Mutating a minibinder against the thioredoxin domain of ERp44

The starting design is a 75-residue minibinder with both helices and strands, and the predictions cannot place it reliably on its target, the thioredoxin domain of bovine endoplasmic reticulum resident protein 44 (ERp44). All structures and binding outcomes here are computed, not measured.

Target sequence: EIISLDTENIDDILNNADVALVNFYADWCRFSQMLHPIFEEASNVIKEEYPNANQVVFARVDCDQHSDIAQRYRISKYPTLKLFRNGMMMKREYRGQRSVKALADYIRQ

Starting binder sequence: DEELEELIEFYREQLEKAYKKHKKKGKKKFAAMAFNSKPNENPSYSVEFSNDLDEIKSKAKKLIKEEGYDKYIII

Predicted starting complex, target first:
Amino acid sequence: EIISLDTENIDDILNNADVALVNFYADWCRFSQMLHPIFEEASNVIKEEYPNANQVVFARVDCDQHSDIAQRYRISKYPTLKLFRNGMMMKREYRGQRSVKALADYIRQ
Amino acid sequence: DEELEELIEFYREQLEKAYKKHKKKGKKKFAAMAFNSKPNENPSYSVEFSNDLDEIKSKAKKLIKEEGYDKYIII
């Protein structure tokens, strides 16, 4: 269950989530394509563990379609994974392994 | 299966795809892609667009310097 963010919903979704992991992607990038199923499975694992809506949100931004959002958050490479806590973007992007377990562990911290 | 020549051609194809997707808000004359020639743990590439040749070269060099890429191509 991955929420697609756009200019209309991004502020509401991020501000109402305790934790949000956001996948900034571009579909022409094969590494973005490779990440999609891993990101989705990690969201399924975390949903079972944290079932309250808005407690943990997995979201994505299509940066070709929403270049203004990419500029707003200064996203310069694809894919980029960013964590938000209570609407506040963490300074450092996720740099761990792109695996289901590693993403889930990142959220559990 | 990623010989260097095949890798460069693959990245050129990706840049051409990104350029074709470059949108109706004014098509830029130049596109650049920065990438790593060797595999890394979390591979990515970056793409920039510009109407000015000096600017696109500067953007590409900035990507090398700031994002840790080792190669770029411009079309």

Each trial makes a mutation in the current lead, meaning the best design so far, and is judged against it.

1. In simulations of the complex, the Pro43 to Phe variant is predicted to bind less favorably than the starting design. The mutation trades a rigid residue in a binder loop for a large aromatic one. Neither version settles into a reliable pose, so contacts cannot explain the difference, and Pro43 stays.

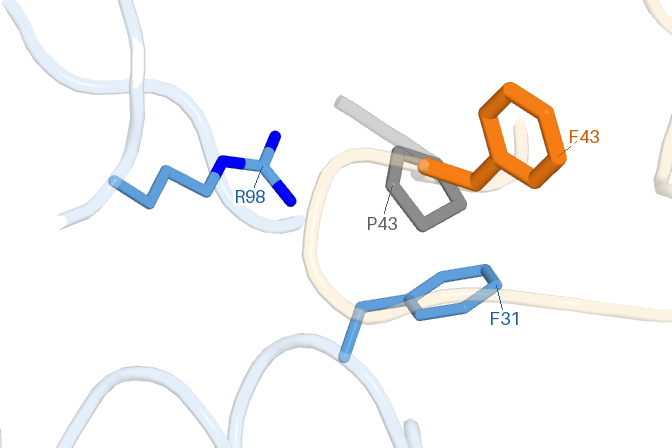
Pro43 to Phe, with the old side chain in gray, the new one in orange and target residues Phe31 and Arg98 in blue. Dashes in these pictures mark polar contacts in a single prediction; the text follows the consensus of the predictions, so the two can differ.

2. As a result of mutating Glu67 to Ser, predicted affinity falls. The binder's second helix gives up a negative charge, but with both poses uncertain, the loss cannot be tied to a target residue. The mutation is dropped.

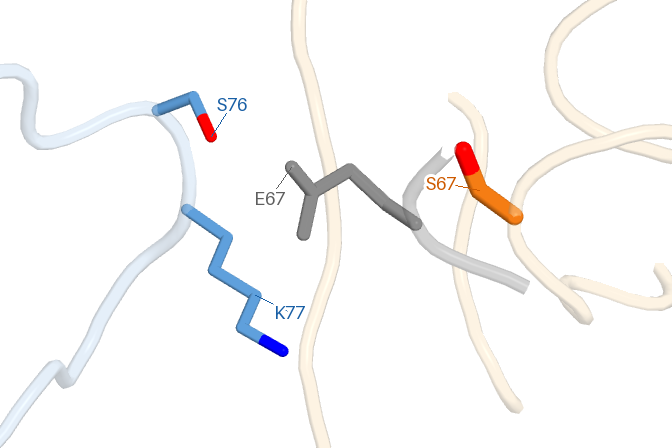
Glu67 to Ser, with target residues Ser76 and Lys77.

3. For the Asn42 to Phe variant, the modelled interface is worse. This loop side chain loses its ability to form hydrogen bonds, though without a dependable pose there is no telling whether that matters. The starting design remains the current lead.

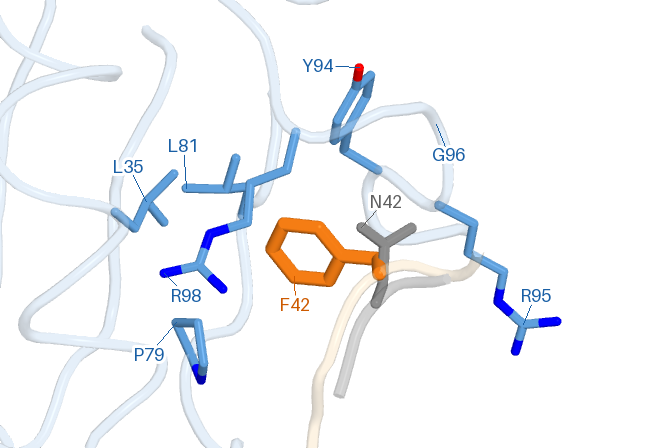
Asn42 to Phe, with target residues including Pro79, Tyr94, Arg95, Gly96 and Arg98.

4. In the computed complex, the Lys21 to Ser variant binds far more favorably than the current lead. The binder now has a credible pose, in which Ser21, on its first helix, hydrogen bonds to the target's Asp64. Lysine might seem the natural partner for an aspartate, but a plausible reading is that its long side chain lacks room, whereas a short hydroxyl lets the helix approach. Ser21 is carried forward.

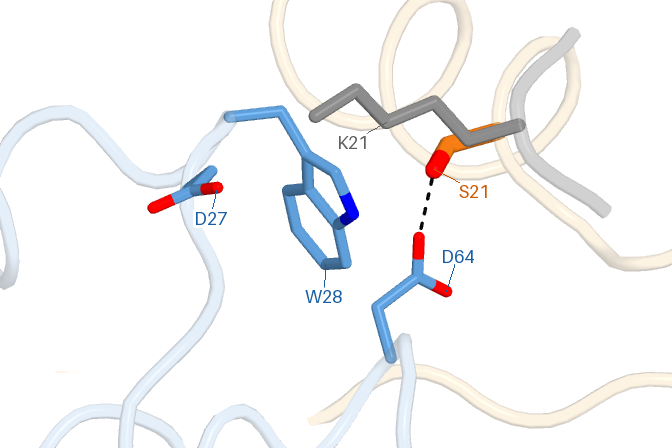
Lys21 to Ser, with target residues Asp27, Trp28 and Asp64.

5. Mutating Ser44 to Thr causes a large loss of predicted affinity. In the binder's loop, serine only grazes the target's Phe31, Lys77, Tyr78, Pro79 and Arg98, while threonine presses against Lys77 and Tyr78. Closer contact need not help: the added methyl group may push the loop out of a snug position. Ser44 stays.

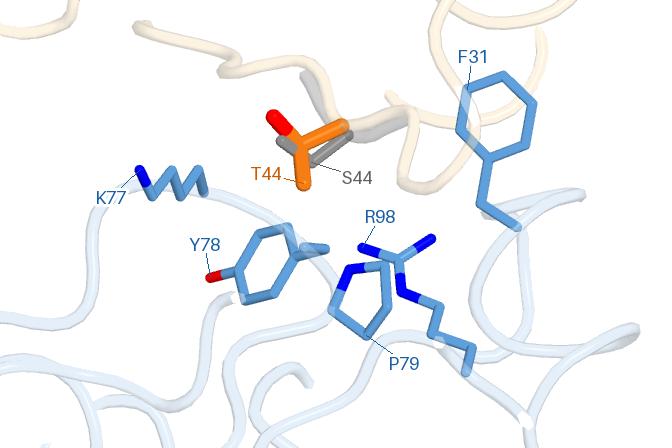
Ser44 to Thr, with target residues Phe31, Lys77, Tyr78, Pro79 and Arg98.

6. For the Gln14 to Ser variant, predicted binding is far worse. Glutamine reaches from the first helix to hydrogen bond with the backbone of the target's Arg30, whereas serine, apparently too short, merely brushes the target's Trp28. Elsewhere, the binder's Asn42 trades a hydrogen bond to the target backbone at Arg98 for one at Arg95, suggesting a wider shift. Gln14 is retained.

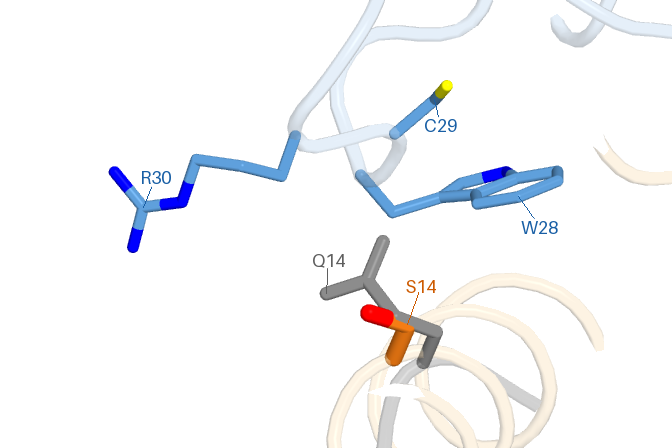
Gln14 to Ser, with target residues Trp28, Cys29 and Arg30.

7. In simulations, the Ser46 to Gly variant is predicted to bind more favorably than the current lead. Serine, on the second strand, hydrogen bonds to the backbone of the target's Ser76 and rests against Lys77 next to it; glycine hardly meets either. In exchange, the binder's Val47 gains a backbone-to-backbone hydrogen bond with Ser76. The binder's Glu67 also loses its hydrogen bond to Ser76, settles against Lys77 and comes near the target's similarly charged Glu93. Removing a side chain may let the main chains pair more closely. Gly46 joins Ser21 in the current lead.

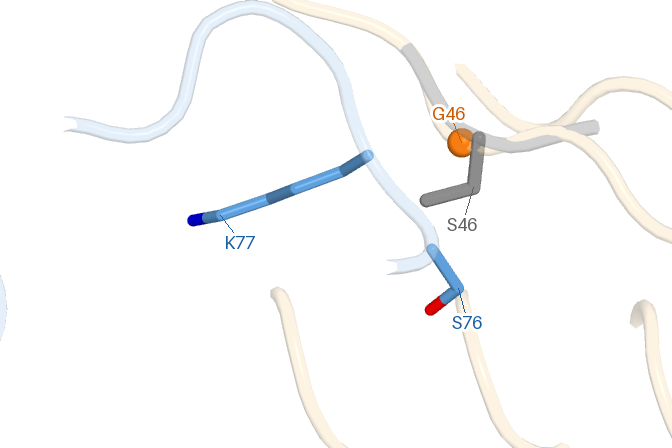
Ser46 to Gly, with target residues Ser76 and Lys77.

8. Changing Glu67 to Lys sharply lowers predicted affinity. Both side chains lie against the target's Lys77, but reversing the charge removes a salt bridge and probably sets up repulsion, which relief of the like-charge pairing with the target's Glu93 does not seem to offset. The backbone of the binder's Asn42 also loses its hydrogen bond to the target's Arg98. Glu67 stays.

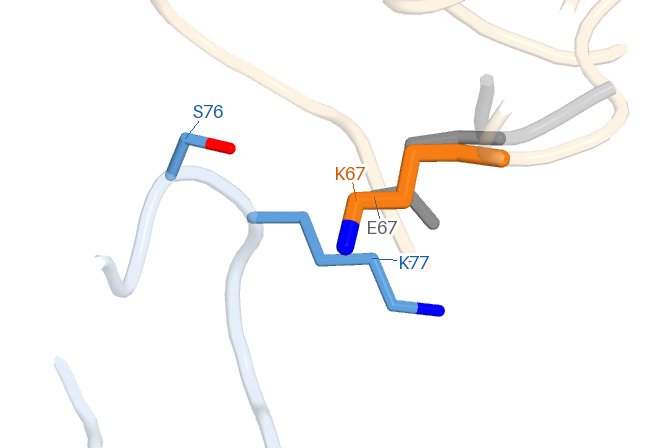
Glu67 to Lys, with target residues Ser76 and Lys77.

9. For the Tyr11 to Trp variant, the modelled interface is far worse. Tyrosine, on the first helix, sits against the target's Phe31, and with tryptophan the binder can no longer be placed reliably. The larger ring system may simply not fit, so aromatic character alone seems insufficient. Tyr11 is kept.

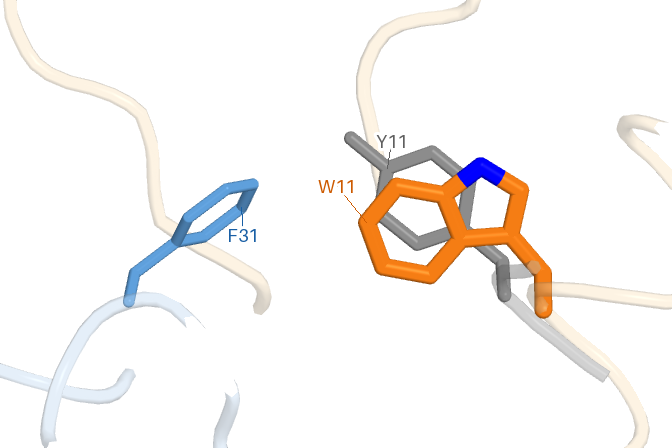
Tyr11 to Trp, with target residue Phe31.

10. In the computed complex, the Asn42 to Tyr variant binds about as favorably as the current lead. Asparagine hydrogen bonds to the target backbone at Arg95 and Gly96, while tyrosine leans against Arg95 instead. Both keep the bond from their own backbone to the target's Arg98. New packing appears to compensate for the lost polar contacts, and Asn42 stays.

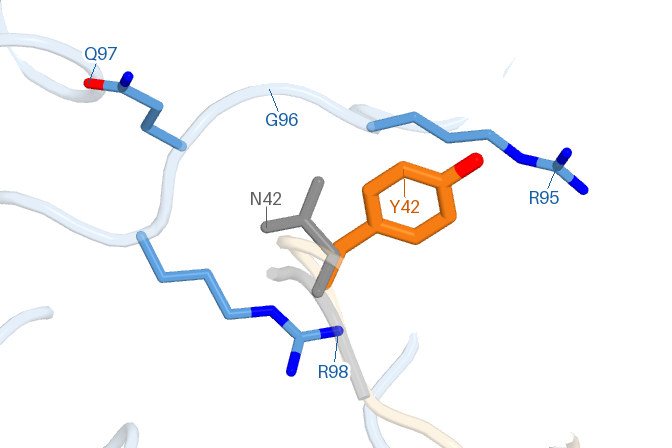
Asn42 to Tyr, with target residues Arg95, Gly96, Gln97 and Arg98.

11. As a result of mutating Tyr45 to Met, predicted affinity rises. Either loop residue nestles against the target's Trp28, Cys29 and Phe31 and makes a main-chain hydrogen bond with its Tyr78. The new contacts arise nearby, where the binder's Met33 meets Trp28 and its Val47 meets Tyr78. Slender, flexible methionine may fit this hydrophobic patch in a way that lets its neighbors close in. Met45 is carried forward with Ser21 and Gly46.

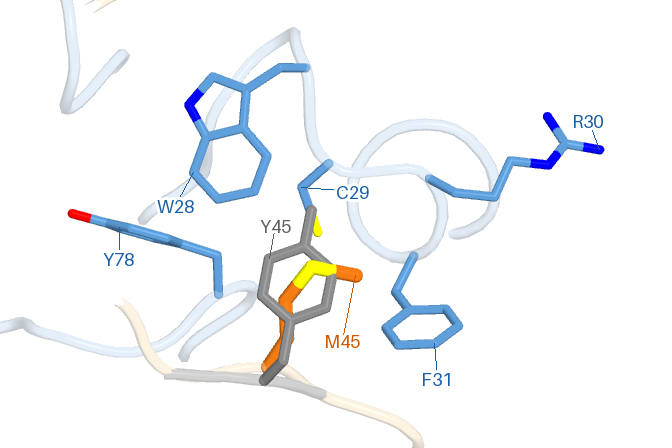
Tyr45 to Met, with target residues Trp28, Cys29, Arg30, Phe31 and Tyr78.

12. For the Met33 to Ile variant, predicted binding is essentially unchanged. Isoleucine, on the first strand, makes no lasting contact where methionine reaches the target's Trp28, and the binder's Val47 no longer packs against the target's Tyr78. These are the very contacts gained in trial 11, so they are unlikely to explain that improvement by themselves. Met33 remains.

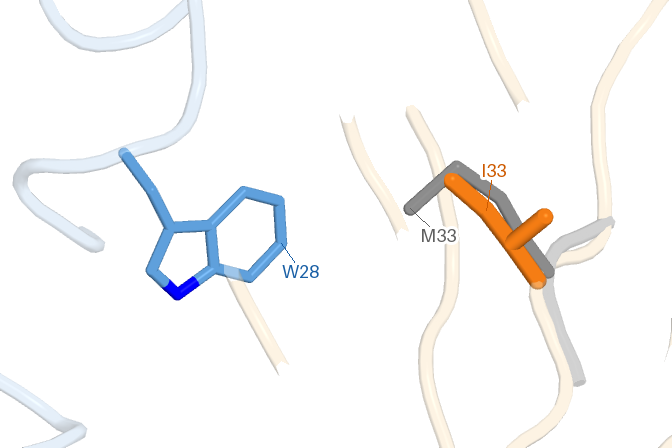
Met33 to Ile, with target residue Trp28.

13. In simulations, the Glu67 to Lys variant, now made with Met45 present, is predicted to bind less favorably than the current lead. Lysine again keeps the packing against the target's Lys77 but forfeits the salt bridge. This time the binder's Gln14 also loses a hydrogen bond to the backbone of the target's Trp28. A penalty in both backgrounds supports the inference that positive charge is unwelcome here, and Glu67 stays.

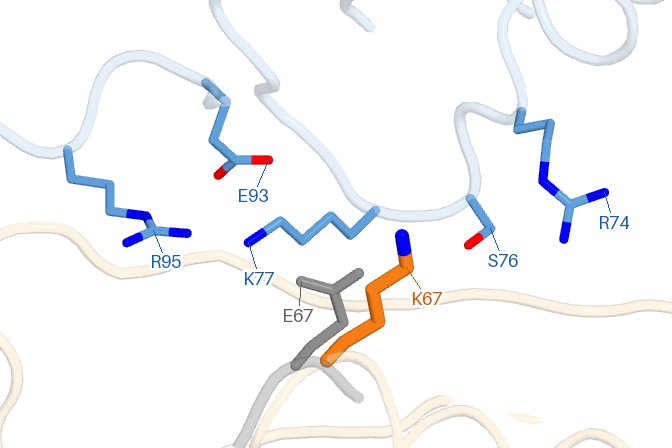
Glu67 to Lys, with target residues Arg74, Ser76, Lys77, Glu93 and Arg95.

14. Mutating Ala18 to Asn costs a great deal of predicted affinity. Both residues touch the target's Trp28, but other contacts along the first helix disappear: the binder's Phe10 leaves the target's Phe31, and the binder's Gln14 loses its hydrogen bonds to the target backbone at Trp28 and Arg30. The larger, polar side chain probably wedges the helix away. Ala18 is retained.

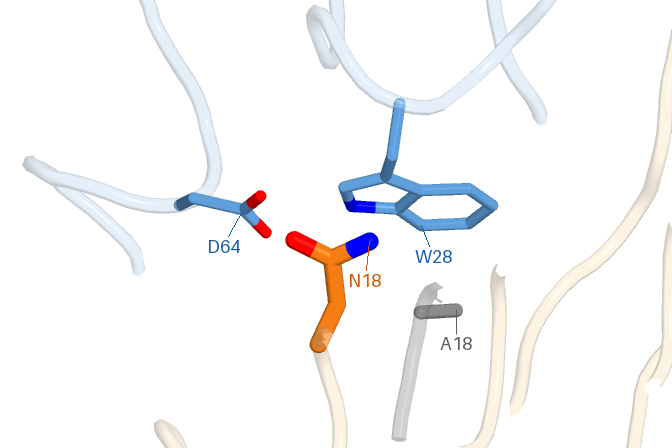
Ala18 to Asn, with target residues Trp28 and Asp64.

15. For the Leu63 to Met variant, the modelled interface is about as good as before. Either residue, on the second helix, only skims the target's Ser76, so this exchange of similar hydrophobic side chains presumably has little to act on. Leu63 stays.

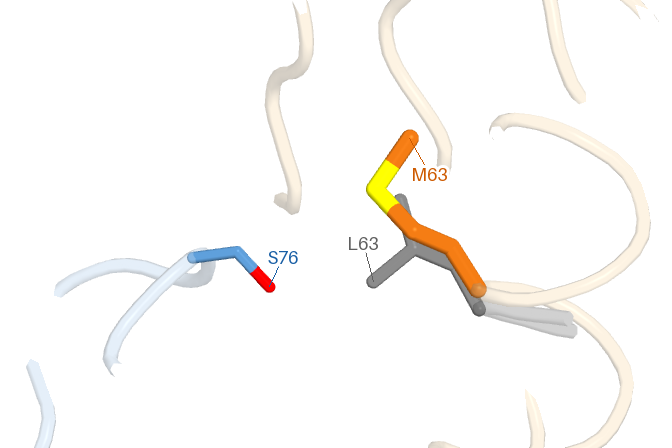
Leu63 to Met, with target residue Ser76.

16. In the computed complex, the Glu67 to Thr variant binds about as favorably as the current lead. Threonine still touches the target's Lys77, without the salt bridge or the like-charge pairing with the target's Glu93. The binder's Gln14 gains packing against target Arg30, as does its Ser44 against target Lys77 and Tyr78. Meanwhile Gln14 loses its bond to the backbone of target Trp28, and the binder's Val47 loses its main-chain bond to target Ser76 and its contact with Tyr78. These changes seem to cancel, so the salt bridge looks replaceable. Glu67 remains.

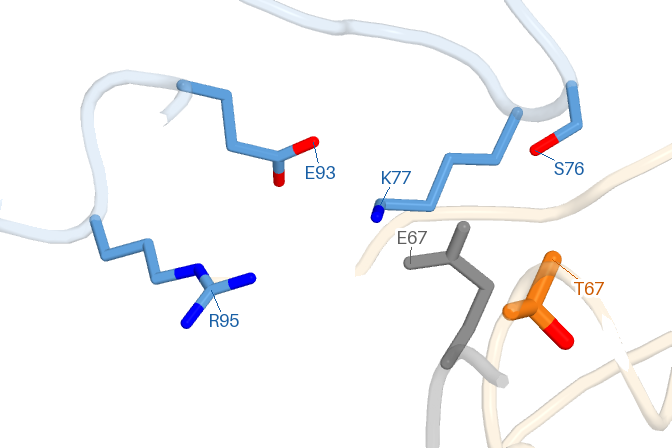
Glu67 to Thr, with target residues Ser76, Lys77, Glu93 and Arg95.

17. As a result of changing Met45 to Leu, predicted affinity drops. Leucine keeps the packing against the target's Trp28, Cys29 and Phe31 and the backbone bond with its Tyr78, so the contacts do not explain the result. A branched side chain may adapt less well to this surface than an unbranched one. Met45 is kept.

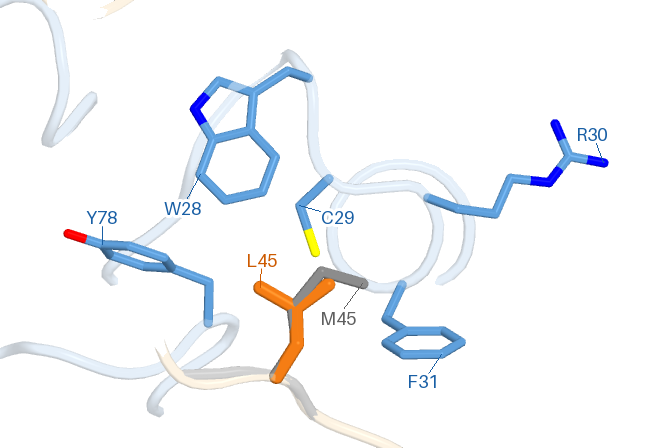
Met45 to Leu, with target residues Trp28, Cys29, Arg30, Phe31 and Tyr78.

18. For the Pro43 to Gln variant, predicted binding is much the same. Both loop residues rest on the target's Phe31 and hydrogen bond through their backbone to its Arg98. The proline ring thus seems dispensable, although phenylalanine in trial 1 cautions that not every replacement is tolerated in every background. Pro43 stays.

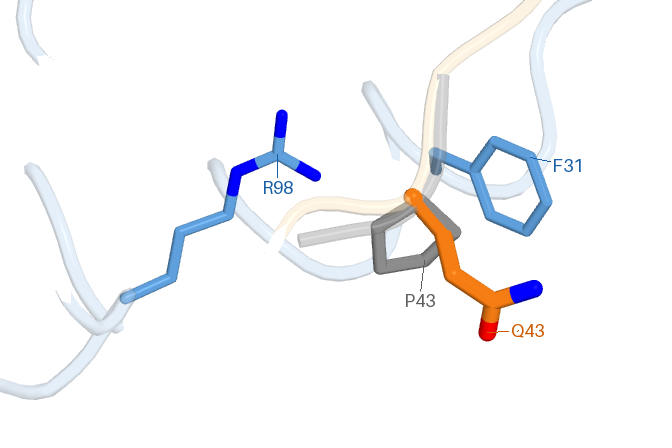
Pro43 to Gln, with target residues Phe31 and Arg98.

19. In simulations, the Lys17 to Arg variant is predicted to bind about as favorably as the current lead. This first-helix position keeps its positive charge and makes only glancing contact with the target's Trp28 either way, which likely accounts for the indifference. Lys17 stays.

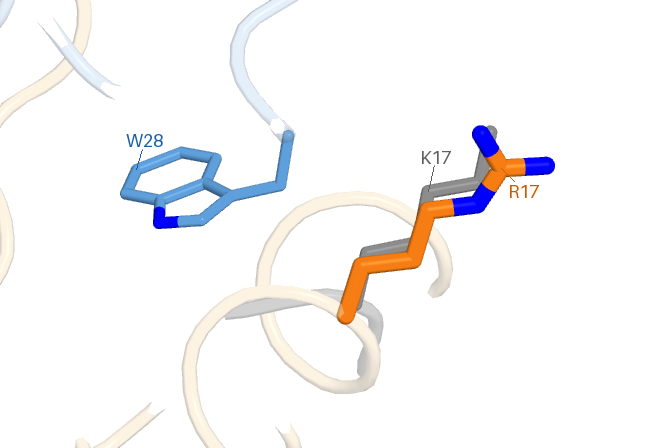
Lys17 to Arg, with target residue Trp28.

The best design overall comes from trial 11 and carries Lys21 to Ser, Tyr45 to Met and Ser46 to Gly. It is predicted to bind far better than the starting design, and its interface is modelled with confidence.

Final binder sequence: DEELEELIEFYREQLEKAYKSHKKKGKKKFAAMAFNSKPNENPSMGVEFSNDLDEIKSKAKKLIKEEGYDKYIII

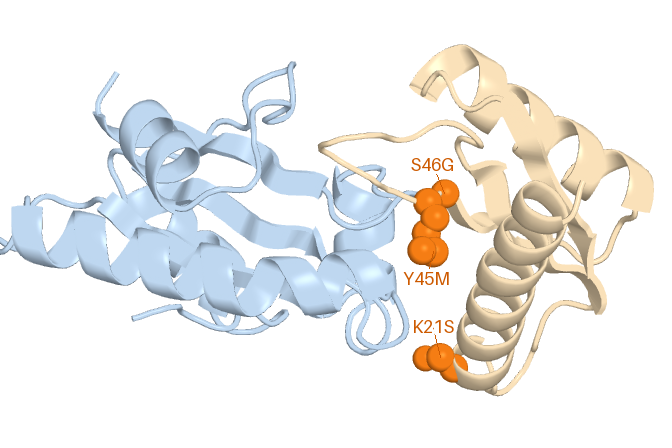
The whole final complex, with the target in pale blue, the binder in pale orange and the side chains that differ from the start as orange spheres.

The predictions favor a binder that covers the target's Trp28 and Phe31 with closely fitting side chains and hydrogen bonds to the exposed target backbone. On the binder's first helix, that means Phe10 and Tyr11 against Phe31, a small Ala18 against Trp28, a Gln14 long enough to reach the target backbone at Trp28 and Arg30, and a short, polar Ser21 facing the target's Asp64.

In the binder's loop and second strand, they favor a small Ser44, a flexible, hydrophobic Met45 and a glycine at 46, with the backbones of Met45 and Val47 pairing with the target's Tyr78 and Ser76. Binder positions 42 and 43 hold the target's Arg98 through their main chain and tolerate tyrosine and glutamine, respectively. Beside the target's Lys77, where the binder's Tyr69 also packs, position 67 can be glutamate or neutral threonine.

The changes to avoid, by these predictions, are lysine at binder positions 21 and 67, extra bulk at 11, 18 and 44, a shortened side chain at 14, and leucine or tyrosine in place of Met45.